# A minibinder on the helix and sheet of a Roadblock domain

The surface covered by this binder belonged to a Roadblock/LAMTOR2 domain-containing protein from the Asgard group. A target helix offered a stripe of hydrophobic side chains, and the neighbouring strands added more nonpolar surface, a glutamine and tyrosine at one end, and a pair of arginines at the other. The 65-residue minibinder lay across it with its second and third helices.

Target sequence: MGMCKNMPAMPKREIFEQIIQNITSKYPDVYAALFISPEGFPINSWGLSMERAEEVSALLSSLIGKTKEIIFQVKEGADMQFIDVQTTQGRIRIAPQPEYILVTMAHA

Starting binder sequence: MSEIEKIMKEVGEELKKNKMSEKELLKSFKKTIDDVVKEAKKEGKSIDEIIDLFKKVIDIYLKFV

Predicted starting complex, target first:
Amino acid sequence: MGMCKNMPAMPKREIFEQIIQNITSKYPDVYAALFISPEGFPINSWGLSMERAEEVSALLSSLIGKTKEIIFQVKEGADMQFIDVQTTQGRIRIAPQPEYILVTMAHA
Amino acid sequence: MSEIEKIMKEVGEELKKNKMSEKELLKSFKKTIDDVVKEAKKEGKSIDEIIDLFKKVIDIYLKFV
Repeated sequence: MGMCKNMPAMPKREIFEQIIQNITSKYPDVYAALFISPEGFPINSWGLSMERAEEVSALLSSLIGKTKEIIFQVKEGADMQFIDVQTTQGRIRIAPQPEYILVTMAHA
Repeated sequence: MSEIEKIMKEVGEELKKNKMSEKELLKSFKKTIDDVVKEAKKEGKSIDEIIDLFKKVIDIYLKFV
């Protein structure tokens, strides 16, 4: 019983869990993965505490909102496909979709 | 048509044709993801490309949940 606010029916949550398990078991450089609701709440997470996942989800939701504002200001009519954040220690990939956001964090 | 595109097309057609229970749907999803990853690694796809493929598979299945 893991259904909460902004969660679709049970099969949807389990679909997201299957993806996280696939990523984390097959890509050892990935140290965190999560699905975020469009409202900025974590749906499924791995590699982060609940408190950290909530903080990250809110921050990334804000980043996505700001990035969409930038895209609108340049008036290209483009939709965002992903945000890549390259750091000296690794990479964060943020892949938003209308009903969810998939985030992975990997070592370099 | 690539093998991955074949897998996705066949699954989409199967889901339209067959009304699956919740349990059958999840089993089908796991198999489809395993098949897609297997082919993607065989083709030398990066984790980024595989994540993009995951989004496509999710989108196919979300229509039926």

All structures and outcomes here were computed predictions, and no affinity was measured. Each variant was made from the working design, the best one so far, and compared with it. Mutations always refer to the binder.

## The hydrophobic stripe and the edge of the sheet

The first variant was F29->I/L62->R. Binder F29, in helix 2, lay against target I15, Q18 and I19, while L62, in helix 3, rested on target K12 and Y100. The pair came out far behind in the prediction, with no reliable placement of the binder. Isoleucine may have covered the stripe less well than the ring, or arginine may have been repelled by target K12.

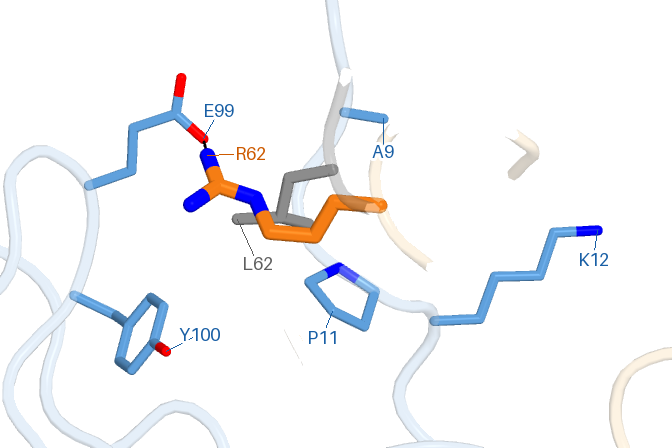
L62->R near target K12 and Y100, with the old side chain gray, the new one orange and target residues blue. These views use one predicted model apiece and draw its polar contacts as dashes; a bond that most other predictions lack is treated as absent in the text.

I58->A/D59->N changed adjacent residues of helix 3. Binder I58 had touched target I15, I19, F35 and Y100, and D59 had hydrogen-bonded to target Q97. The prediction put this variant far ahead, and it became the working design. A58 only grazed the target, while N59 hydrogen-bonded to both Q97 and Y100. Binder V37, I51 and K55 gained contacts with target K26, I23 and L102 respectively, although binder I33 lost target I19. Less bulk may have let the helices settle differently, and the amide may have suited the sheet edge, but neither mutation was tested alone.

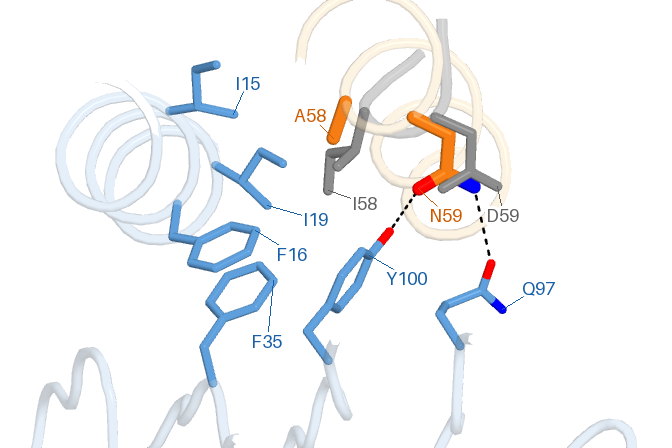
I58->A/D59->N beside target I15, I19, F35, Q97 and Y100.

Next came F54->W/L62->Q, also in helix 3. Binder F54 sat on target I19, N22 and I23, and L62 now met target K12, F16 and Y100. This variant fell far behind. Its binding position was uncertain, so the reasons are guesses: tryptophan may have been too large, and glutamine too polar for its aromatic neighbours.

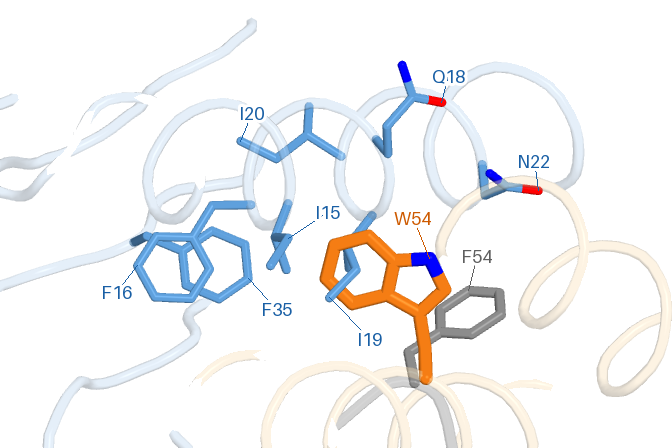
F54->W laid onto the earlier design's pose, among target I15, I19, N22 and F35.

## The ends of the interface and its polar contacts

I47->F/V65->F placed a ring at each end of the site. Binder I47, early in helix 3, touched target Y27, and the terminal V65 touched target P11. The variant came out behind. Yet F47 reached target V30 and T104 as well as Y27, and F65 added target I15. Binder K55 also came close to the like-charged target R93, a possible cost that the extra packing did not repay.

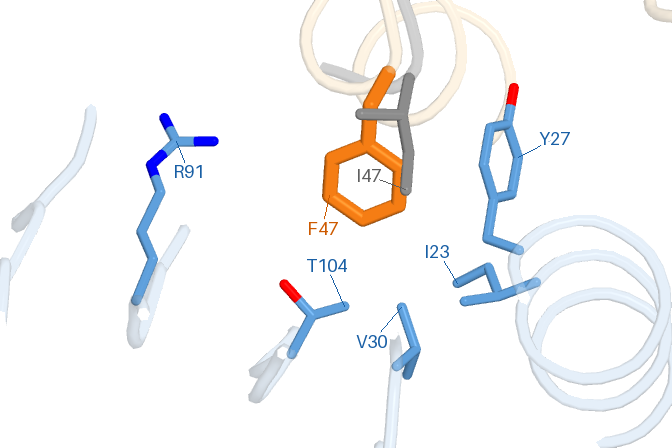
I47->F beside target Y27, V30 and T104.

In E22->D/N59->D, the old helix 2 glutamate had leaned on target P11, and the asparagine had bonded to target Q97 and Y100. This variant also finished behind in the prediction. D22 still touched P11, but D59 lost both hydrogen bonds and merely brushed Y100. That loss suggests a preference for the neutral amide, though the shorter residue 22 may have contributed.

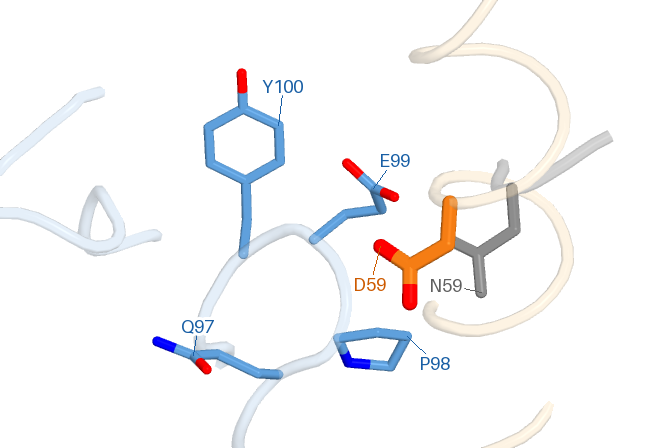
N59->D next to target Q97 and Y100.

E22->F/D48->E altered the same contact with target P11, along with the helix 3 aspartate that formed salt bridges to target R91 and R93. It landed far behind, and no dependable complex emerged. Glutamate kept the charge but may have carried it too far out, or phenylalanine may have fitted poorly at the rim.

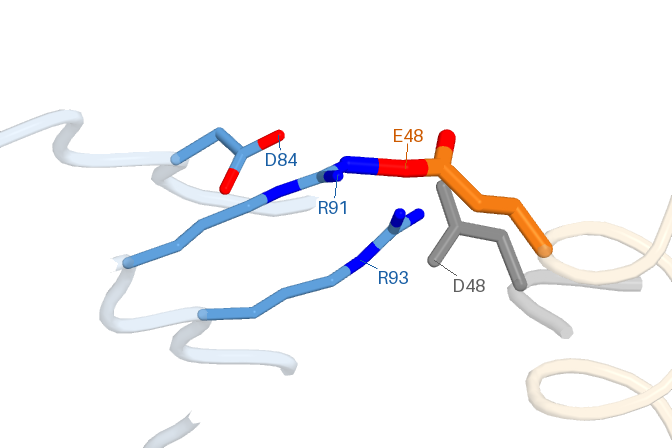
D48->E with target D84, R91 and R93.

## Along the target helix

F29->L/I50->W replaced the ring lying on target I15, Q18 and I19, and a helix 3 residue that scarcely reached target Y27. The prediction placed it far behind. W50 packed against target K26 and Y27 and hydrogen-bonded to Y27, and binder K30 gained target Q18. However, L29 no longer reached target I19, and binder D52 lost its salt bridge to target R93. These losses plausibly outweighed the gains.

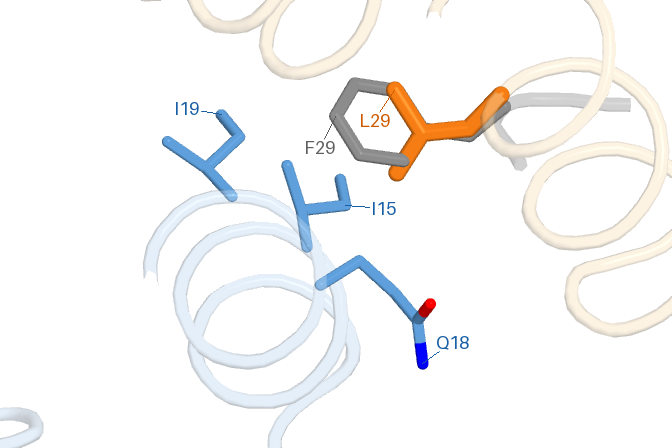
F29->L over target I15, Q18 and I19.

I51->H/F54->E changed the middle of helix 3, where I51 touched target I23 and F54 covered target I19, N22 and I23. The variant trailed by a wide margin and could not be placed with confidence. Burying polar or charged groups against isoleucines strips away their water without supplying partners, a likely penalty here.

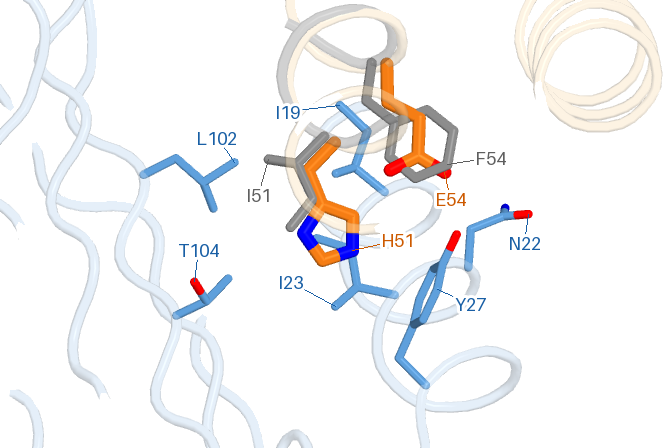
I51->H/F54->E laid onto the earlier design's pose, near target I19, N22, I23 and L102.

With E22->Q/F29->W, the residues replaced were those on target P11 and on target I15, Q18 and I19. The result was far behind the working design, with no trustworthy contacts to read. If tryptophan was responsible, position 29 needed a particular size and shape as well as an aromatic ring.

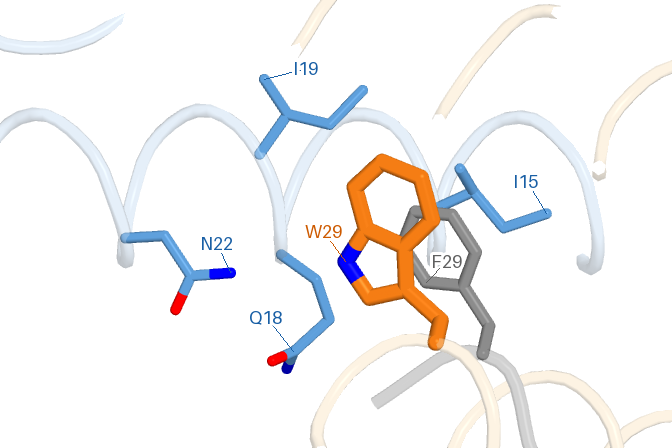
F29->W beside target I15, Q18, I19 and N22.

L26->E/K55->Y involved both binding helices. Binder L26 lay on target P11 and E14, while K55 ran along target A95, Q97 and L102 and made a backbone hydrogen bond with target Y100. This pair came out far behind and gave no convincing complex. Glutamate may have been repelled by target E14, and the rigid tyrosine may have crowded the sheet.

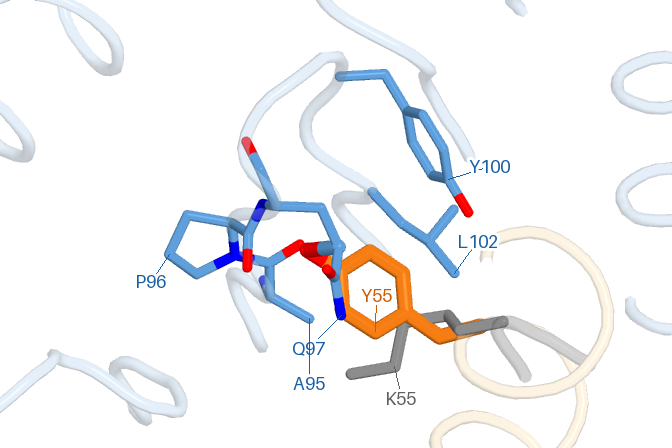
K55->Y against target A95, Q97, Y100 and L102.

E22->F/L26->E combined two mutations already seen, at residues that both touched target P11, with L26 also on target E14. Again the prediction left the variant far behind, its placement unresolved. An acid beside E14 remained a reasonable suspect, but E22->F had also appeared in a losing variant without it.

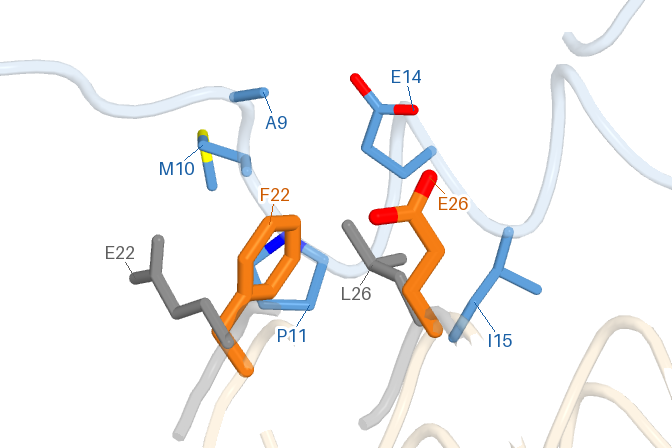
E22->F/L26->E around target P11, E14 and I15.

## Around target Y27 and the arginine pair

I47->S/D48->L replaced the binder's contact with target Y27 and its salt bridges from position 48 to target R91 and R93. The variant dropped far behind, with no well-defined binding position. Serine probably offered too little surface to the tyrosine, and leucine could not balance the arginines' charge.

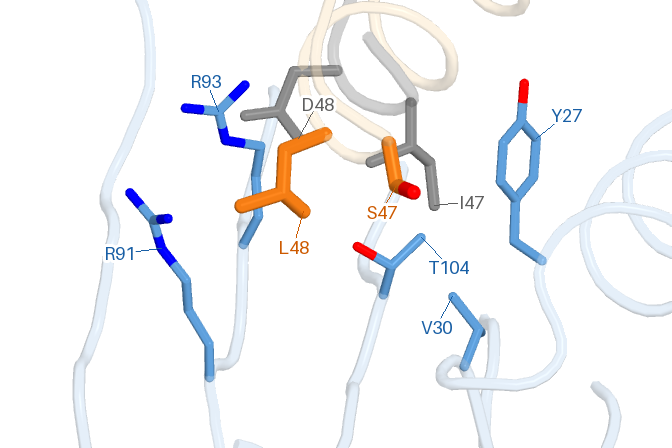
I47->S/D48->L near target Y27, R91 and R93.

In K41->Q/I47->E, the old helix 2 lysine had only skimmed target K26 and Y27, whereas I47 had rested on Y27. This one was far behind too, and its modelled complex was unreliable. Putting a charge in place of the hydrophobic contact seems the likelier cause.

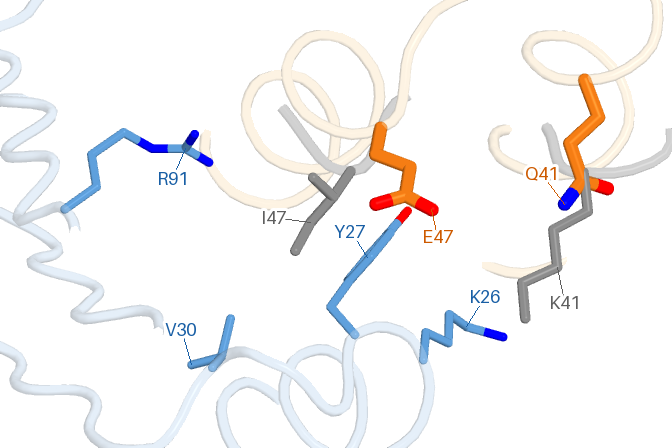
K41->Q/I47->E beside target K26, Y27, V30 and R91.

V37->R/D48->S changed a helix 2 valine lying against target K26 and the aspartate paired with target R91 and R93. It came out far behind in the prediction, without a credible docked arrangement. Both mutations made the binder more positive opposite positive target residues, which may explain the result.

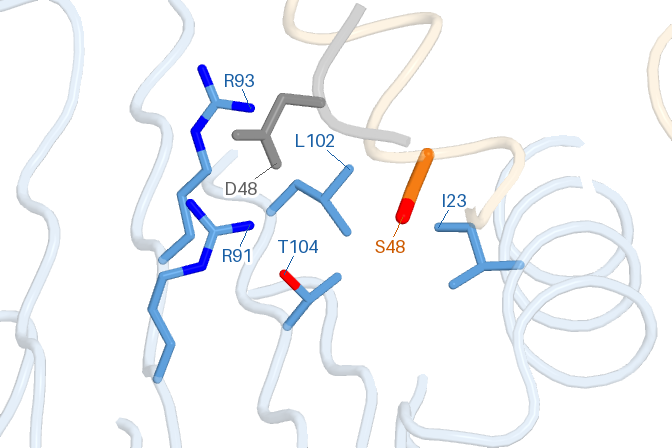
D48->S laid onto the earlier design's pose, with target R91 and R93.

## The start of the target helix and the adjacent strands

L26->M/K55->I exchanged the leucine on target P11 and E14 and the lysine lying across target A95, Q97 and L102. The variant came out ahead and became the working design. M26 touched target E14 and I15, I55 kept target Q97 and L102 without the backbone bond to Y100, and binder K30 gained target Q18. Flexible methionine may have reached the stripe better, while isoleucine may have supplied packing without a positive charge near target R93. Either could account for the gain.

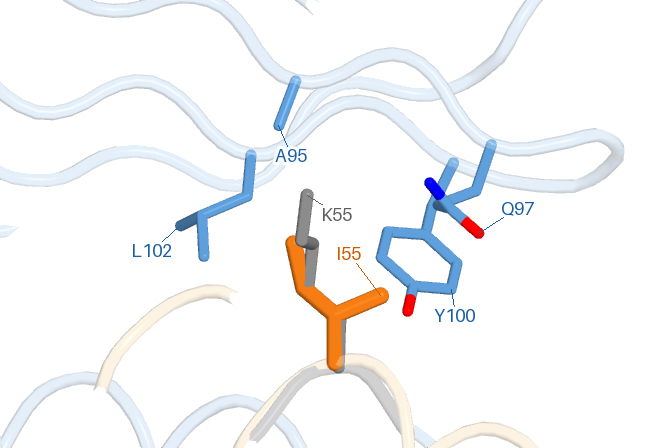
K55->I against target A95, Q97, Y100 and L102.

M26->T/L62->Q replaced the new methionine on target E14 and I15 and the leucine on target K12, F16 and Y100. The prediction set it far behind. T26 retained only E14, and Q62 made just glancing contact with K12 and F16. Both positions lost hydrophobic packing, which probably explains the drop.

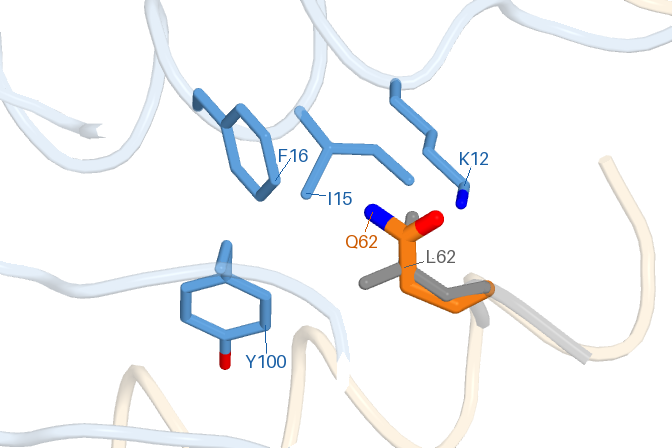
L62->Q among target K12, I15, F16 and Y100.

## The whole interface

The best design carried L26->M/K55->I/I58->A/D59->N. It came out far ahead of the starting binder, with a confidently predicted interface.

Final binder sequence: MSEIEKIMKEVGEELKKNKMSEKELMKSFKKTIDDVVKEAKKEGKSIDEIIDLFIKVANIYLKFV

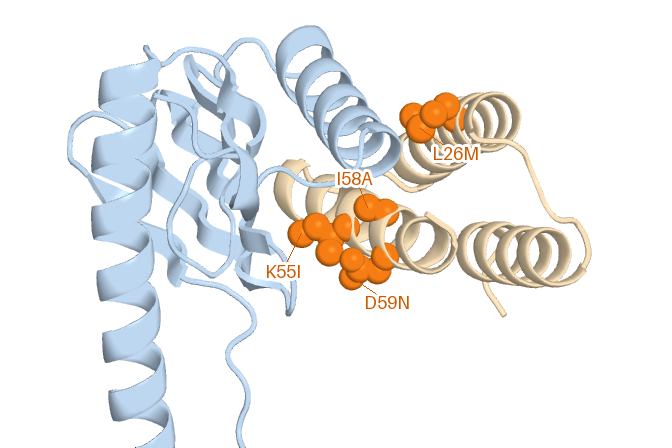
The final complex, with the target pale blue, the binder pale orange and side chains that differ from the start as orange spheres.

Because mutations came in pairs, the preferences at single positions remain inferences. The predictions favored hydrophobic cover along the target helix: phenylalanines at binder 29 and 54 over target I15, I19 and I23, isoleucines at 47 and 51 against target Y27 and I23, methionine at 26 reaching target I15, and leucine at 62 beside target F16 and Y100. Near the sheet, they favored a small residue at binder 58 together with an amide at 59 for target Q97 and Y100, isoleucine at 55 on target L102, and aspartates at 48 and 52 facing the target's arginines.

They disfavored variants that put polar or charged groups on the hydrophobic contacts, resized either phenylalanine, replaced binder D48, or brought like charges toward target K12, E14 or K26. Added bulk did not pay even where it made new contacts, so the predictions favored a close fit over larger side chains.